Scientist: The target is ribosome-binding factor A from Candidatus Doudnabacteria.

Target sequence: MSRRTDRVSSLLKQEAGRFLQGMELGAMVTVSKVETSEDLRHAKASITILPSDELTEKMVLAKIAESLYEIQGSINRKLAMKVVPRVAFVVDYSQAYVSRISKLLKQSHEDKDAV

Starting minibinder: SEALIRFFRENPRVLRGMYRYLFPDRAEEVEEMGDSFTVESVPEDELRRLLELARIMFGARLAQ

A model of the two together, with the target as the first chain:
Amino acid sequence: MSRRTDRVSSLLKQEAGRFLQGMELGAMVTVSKVETSEDLRHAKASITILPSDELTEKMVLAKIAESLYEIQGSINRKLAMKVVPRVAFVVDYSQAYVSRISKLLKQSHEDKDAV
Amino acid sequence: SEALIRFFRENPRVLRGMYRYLFPDRAEEVEEMGDSFTVESVPEDELRRLLELARIMFGARLAQ
Repeated sequence: MSRRTDRVSSLLKQEAGRFLQGMELGAMVTVSKVETSEDLRHAKASITILPSDELTEKMVLAKIAESLYEIQGSINRKLAMKVVPRVAFVVDYSQAYVSRISKLLKQSHEDKDAV
Repeated sequence: SEALIRFFRENPRVLRGMYRYLFPDRAEEVEEMGDSFTVESVPEDELRRLLELARIMFGARLAQ
């Protein structure tokens, strides 16, 4: 893909991750990826949450939403760019899917599943 | 989306946080209002944008 969008995504991931790490979220939260639009106006930060139950996810998202202005402000100050993407946060369910599939395969005693 | 509006009504800090993010020119005003800033007081065009962001962030968990 574009090297510029890749670099911006990397910077956003680093700064969003740093900010979230300083928050008291009541769960283990990691920014797993950031996808930045080609025009650099918008970005989507995918987060993984442990434990990955519905109540914890709702609580974490609510706390992030409460601070979204401050999160964006911190990103804006850290990035030396004329256009800084507006960042929204979504839960990354890919880790949960992999865990559920692995559990089902162990129950069926299959250890040669193509991953 | 009645579920998302109820969520904003029940979670005024979330409402203010998302509103300040979307409309930073009014961020200080809204912060000063505190819990007096309600979802019912949000103009229709601004509410539409709030609901769009909420759907993106919260997904199906709140959109019933």

Colleague: All the structures and binding outcomes here are computed predictions, not measurements.

Scientist: Is the Arg49Tyr variant predicted to bind better than the starting design, worse, or the same?

Colleague: Far worse. Arg49, on the binder's fourth helix, sits near the target's Arg86, a like charge. Tyrosine removes that pairing, yet the variant has no reliable placement on the target. The contacts don't explain why. The start remains the working design.

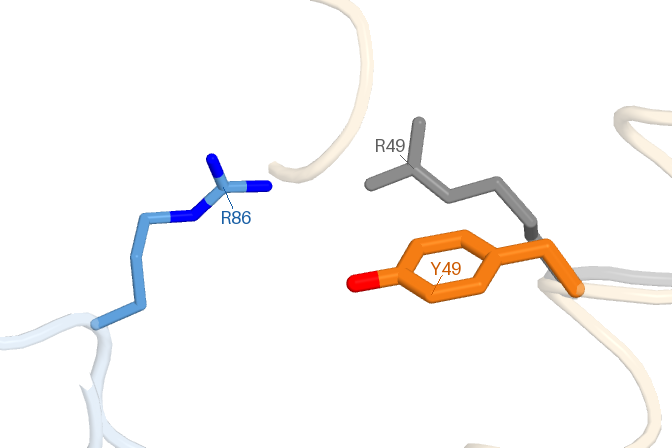
Arg49Tyr near target Arg86, overlaid on the earlier pose, with the old side chain gray, the new one orange and target residues blue. Here and below, any dashes link polar atoms that lie close in one sampled model; the description keeps to bonds found in a majority of the models.

Scientist: Does Gly17Gln improve the predicted affinity?

Colleague: No, it drops steeply. Gly17, on the binder's second helix, just grazes the target's Ala65, Glu66, Leu68 and Tyr69. With glutamine, no convincing complex forms. Glycine has no side chain, so it probably lets the two helices approach more closely than glutamine allows.

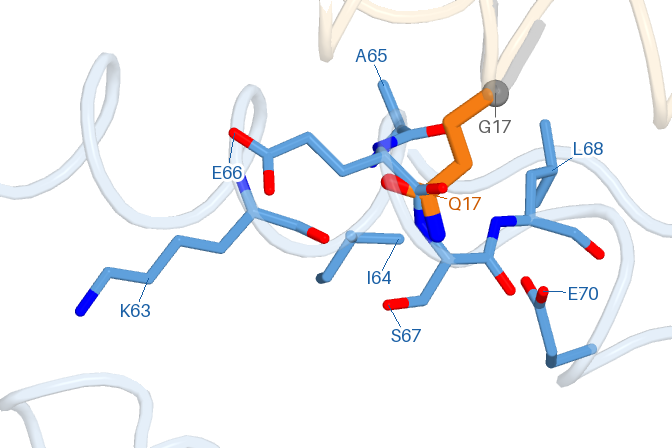
Gly17Gln overlaid on the earlier pose, with target residues including Ala65, Glu66 and Leu68.

Scientist: Is modelled binding better after Gly17Phe with Met18Trp, or not?

Colleague: It's much worse. The binder's Met18 lies against the target's Ala65, right beside the close approach at Gly17. With two large rings there, the binder finds no dependable position. Crowding is plausible, though I can't divide the blame between the mutations.

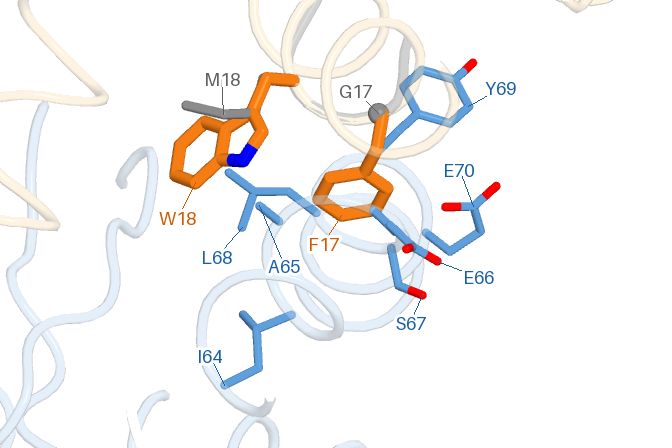
Gly17Phe and Met18Trp overlaid on the earlier pose, with target residues including Ala65, Leu68 and Tyr69.

Scientist: Which word fits the expected binding of Tyr21Phe, stronger or weaker?

Colleague: Weaker, by a wide margin. Tyr21, on the binder's second helix, rests against the target's helical Leu68 and Gln72. It also reaches a target strand, making a backbone hydrogen bond to Arg86 and another bond to the backbone of Val87. Phenylalanine keeps the ring but lacks the hydroxyl, and the binding mode becomes uncertain. That suggests the bond to Val87 is an important anchor.

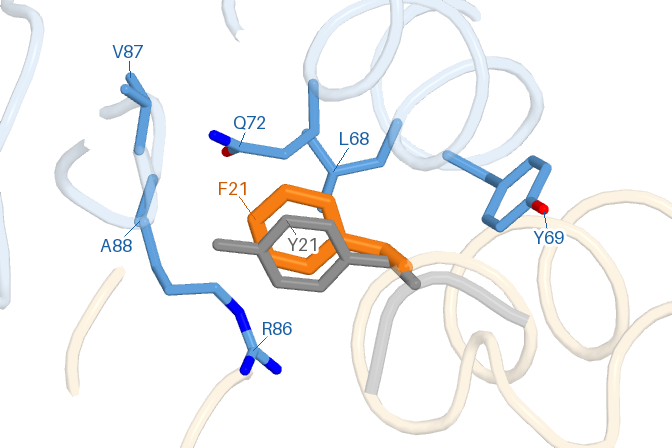
Tyr21Phe overlaid on the earlier pose, with target residues including Leu68, Gln72, Arg86 and Val87.

Scientist: How does Tyr21His compare with the working design in the predictions: better, worse or level?

Colleague: Far worse, with no trustworthy arrangement on the target. Histidine can form hydrogen bonds, but it is shorter than tyrosine. It probably can't both cover the target's Leu68 and reach the Val87 backbone.

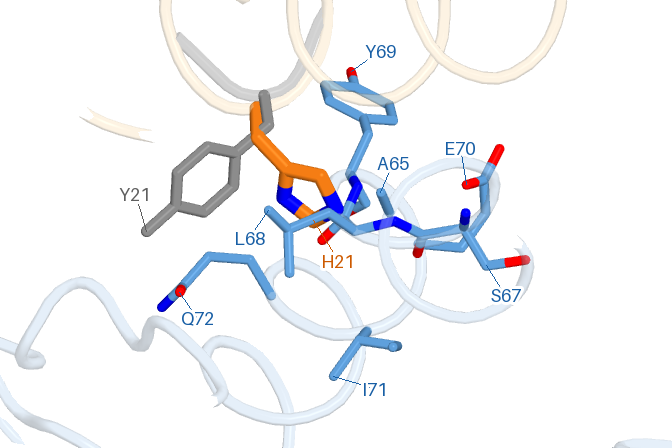
Tyr21His overlaid on the earlier pose, with target residues including Leu68, Tyr69 and Gln72.

Scientist: Do Arg13Gln and Arg49Phe together raise the computed affinity?

Colleague: No, it falls sharply. Arg13, on the binder's second helix, lies against the target's Glu66, while Arg49 is near the target's Arg86. Both positive charges go, and the variant has no clear docking position. The ring at 49 recalls Arg49Tyr, but either mutation could be responsible.

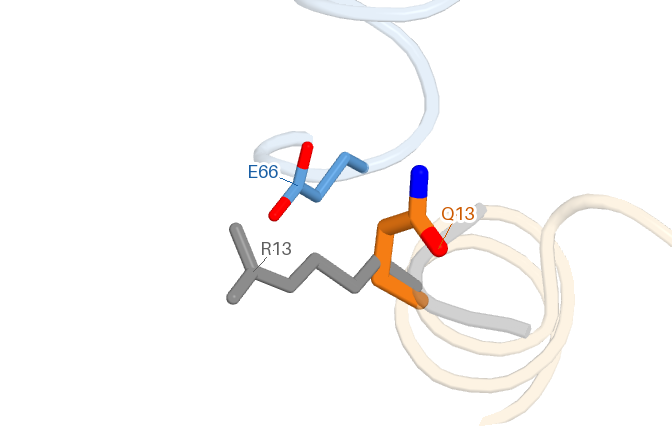
Arg13Gln with target Glu66.

Scientist: Is predicted binding any better after Arg13Asn alone?

Colleague: No, it's much worse. Asn13 still touches the target's Glu66, but the binder's Val14 loses its contact with that residue, and Ala27, on the binder's third helix, loses the target's Tyr69. A long, positive side chain may suit this acidic spot and help seat its neighbors, although Arg13 shows no salt bridge.

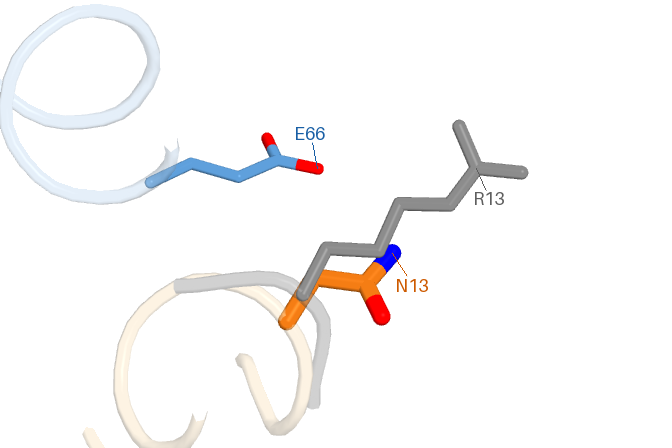
Arg13Asn with target Glu66.

Scientist: For Ala3Glu with Asp45Glu, is the prediction stronger or weaker binding?

Colleague: Stronger. These positions are on the binder's first and fourth helices, and neither has a lasting target contact before or after. Elsewhere, the binder's Arg61 gains a contact with the target's Lys58. Glutamate favors helices more than aspartate does, and the pair adds a negative charge, so the effect may be indirect. Neither mutation can be credited alone, and both enter the working design.

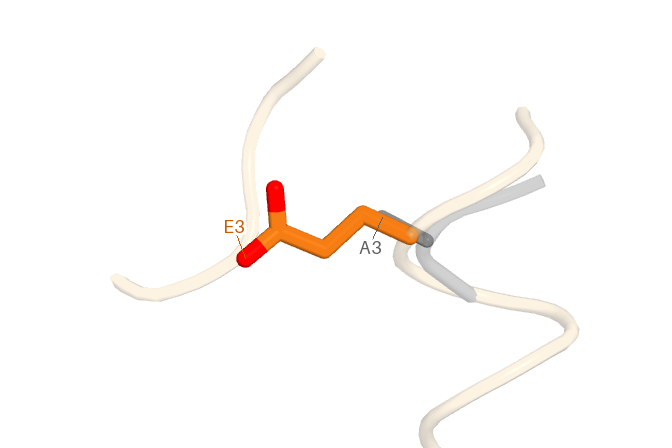
Ala3Glu, with no target residue close enough to draw.

Scientist: Is the variant with Leu53Val and Arg61His expected to be better, worse or unchanged?

Colleague: Far worse, with no well-defined complex. Both are on the binder's fourth helix. Leu53 only brushes the target's Leu68 and Ala88. Arg61 lies against the target's Glu54, Lys58 and Tyr93, forms a salt bridge with Glu57 and hydrogen-bonds to Tyr93. Histidine may be too short for that network, and valine is a poorer helix former than leucine. Either could matter.

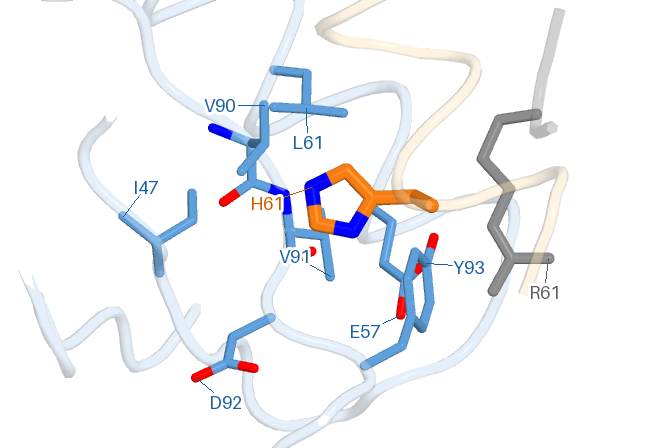
Arg61His overlaid on the earlier pose, with target residues including Glu57, Leu61 and Tyr93.

Scientist: Does modelled affinity improve with Gly17Asn and Tyr21Asp?

Colleague: No, it drops heavily, and the binder's placement is unresolved. Asparagine adds bulk where Gly17 nearly meets the target helix. Aspartate removes the ring that covers the target's Leu68 and puts a charge by that greasy side chain. Each position has already proved sensitive alone, so both may contribute.

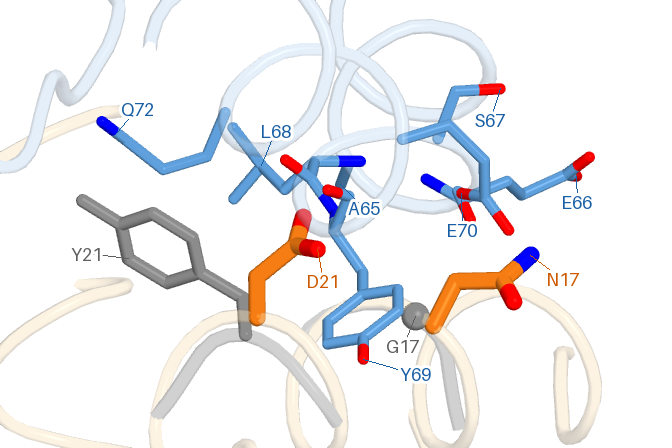
Tyr21Asp and Gly17Asn overlaid on the earlier pose, with target residues including Ala65, Leu68 and Gln72.

Scientist: Is computed binding better after Thr38Val and Val39Ile, or not?

Colleague: Better, yes. Both sit in a binder loop, with no persistent target contact in either form, so the interface doesn't explain the gain. The more hydrophobic pair might steady the binder's own fold. Both join the working design.

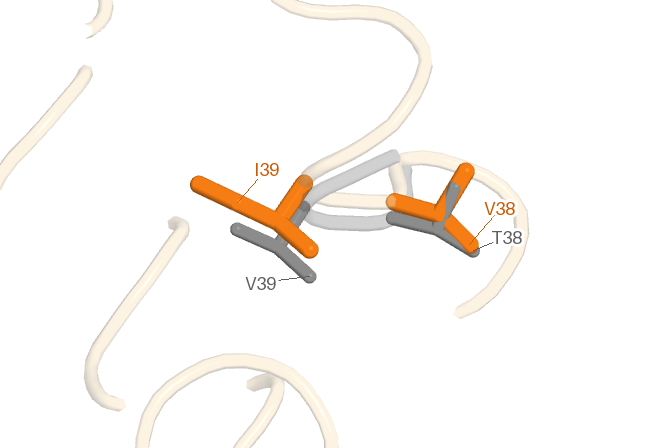
Thr38Val and Val39Ile, with no target residue near enough to show.

Scientist: Stronger or weaker predicted binding for Ser41Asp?

Colleague: Weaker. This binder loop position has no consistent contact with the target as serine or as aspartate, so the contacts offer no reason. It does show that extra negative charge isn't helpful everywhere. Ser41 stays.

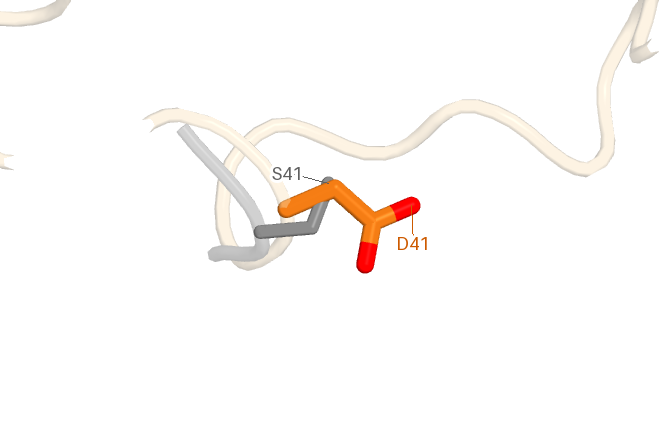
Ser41Asp, with no target residue within drawing range.

Scientist: Does Arg49Glu come out better, worse or the same in the predictions?

Colleague: Better. The binder's positive charge near the target's Arg86 is gone, and the binder's Tyr21 gains packing against the target's Val87. Glu49 itself makes no stable contact, so this isn't a new salt bridge. Tyrosine also removed the positive charge and fared badly, so I infer that a flexible, negative side chain suits the surroundings of Arg86 where a ring doesn't. The working design takes Glu49.

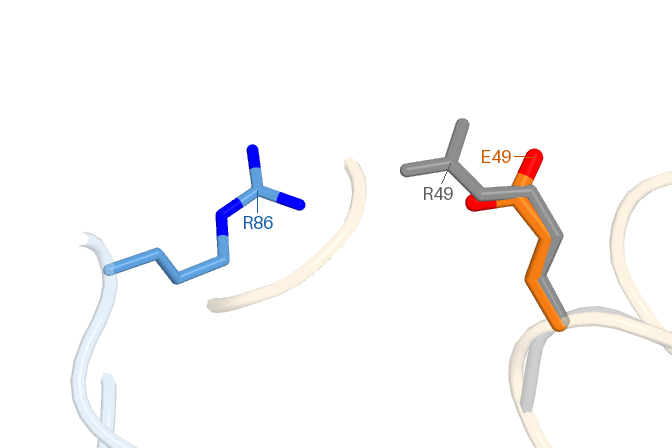
Arg49Glu with target Arg86.

Scientist: Do Tyr21Leu and Leu22Trp improve the expected affinity?

Colleague: No, it falls a long way. Leu21 still meets the target's Leu68, Gln72 and Arg86, but loses both the packing and the hydrogen bond to Val87. The binder's Leu22 only skims Arg86, whereas Trp22 lies against it and the target's His42. The mutations aren't separated, but the loss fits the other Tyr21 variants, and the added tryptophan contacts don't rescue it.

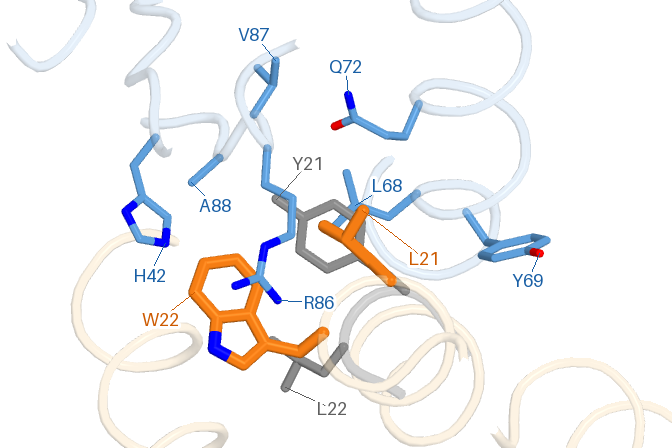
Tyr21Leu and Leu22Trp, with target residues including His42, Leu68, Arg86 and Val87.

Scientist: Is modelled binding better after Arg61Tyr?

Colleague: Not better; it's about unchanged. Tyrosine keeps arginine's contacts with the target's Glu54, Lys58 and Tyr93, including the hydrogen bond to Tyr93. It trades the Glu57 salt bridge for a hydrogen bond and packing, and also reaches the target's Leu61 and Val91. Meanwhile, the binder's Tyr21 loses packing on Val87, and its Ala60 loses Tyr93. Gains and losses seem to cancel, which suggests that reach and hydrogen bonding matter more here than charge. The working design keeps Arg61.

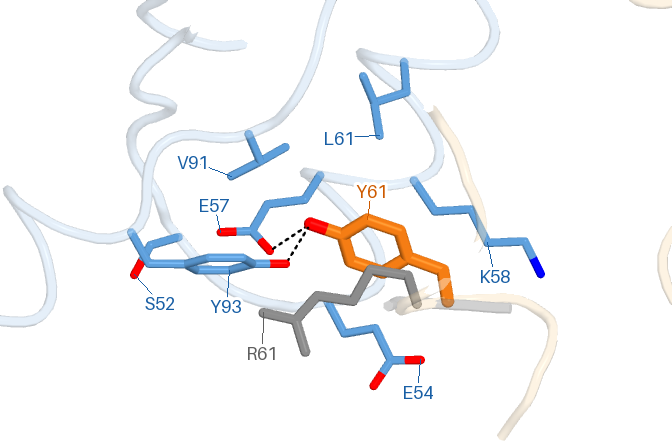
Arg61Tyr, with target residues including Glu54, Glu57, Lys58, Leu61 and Tyr93.

Scientist: And Phe58Val: stronger or weaker, as computed?

Colleague: Much weaker. Phe58, on the binder's fourth helix, covers a hydrophobic patch formed by the target's Leu61, Ala62 and Ala65. Valine holds none of those contacts. The binder's Arg61 picks up the target's Leu61, but the binder's Ala60 loses Tyr93. The small alanines probably leave room that takes a large side chain to fill.

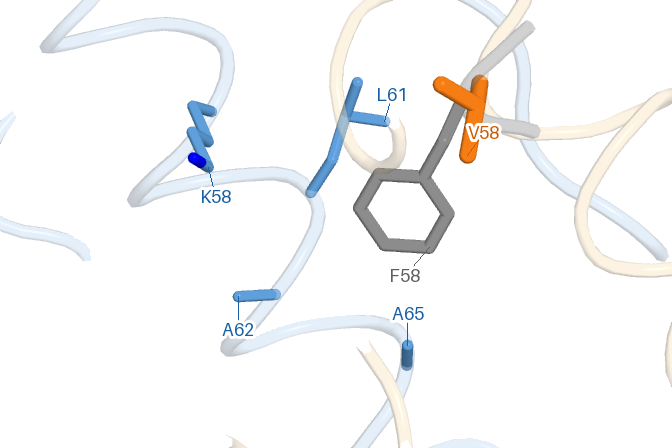
Phe58Val with target Lys58, Leu61, Ala62 and Ala65.

Scientist: Which design is best overall?

Colleague: The one carrying Ala3Glu, Thr38Val, Val39Ile, Asp45Glu and Arg49Glu. It is predicted to bind far better than the start, with a confidently modelled interface, although none of the five new side chains makes a steady target contact.

Final sequence: SEELIRFFRENPRVLRGMYRYLFPDRAEEVEEMGDSFVIESVPEEELRELLELARIMFGARLAQ

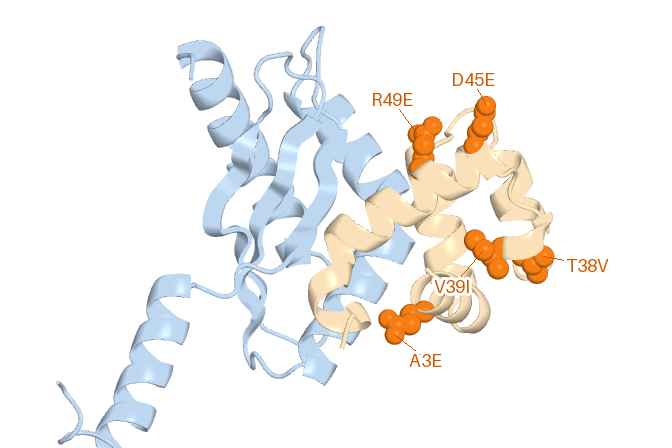
The whole final complex, with the target pale blue, the binder pale orange and the side chains that differ from the start as orange spheres.

Scientist: So what does this target want from a binder?

Colleague: The predictions favor two binder helices covering the target's helical face and the neighboring strand. On the second helix, they favor glycine at 17 for a close approach, arginine at 13 against the target's Glu66, and tyrosine at 21 to cover Leu68 and bond to the Val87 backbone. The binder's Val14 and Met18 meet the target's Ala62 and Ala65, and its Arg20 rests on Tyr69 and forms a salt bridge with Glu70, though none of these three is varied alone.

On the fourth helix, they favor a large hydrophobic group like Phe58 over the target's Leu61, Ala62 and Ala65, beside the binder's Met57, which reaches the target's Leu68 and Phe89. Binder position 61 suits a long hydrogen-bonding side chain, arginine or tyrosine, facing the target's Glu57 and Tyr93. Position 49 does best with glutamate near the target's Arg86.

They disfavor bulk at binder position 17, replacing Tyr21, shortening Arg13 or Phe58, a ring at 49 and aspartate at 41. With the central contacts preserved, the predicted gains come from the edge of the interface and beyond it.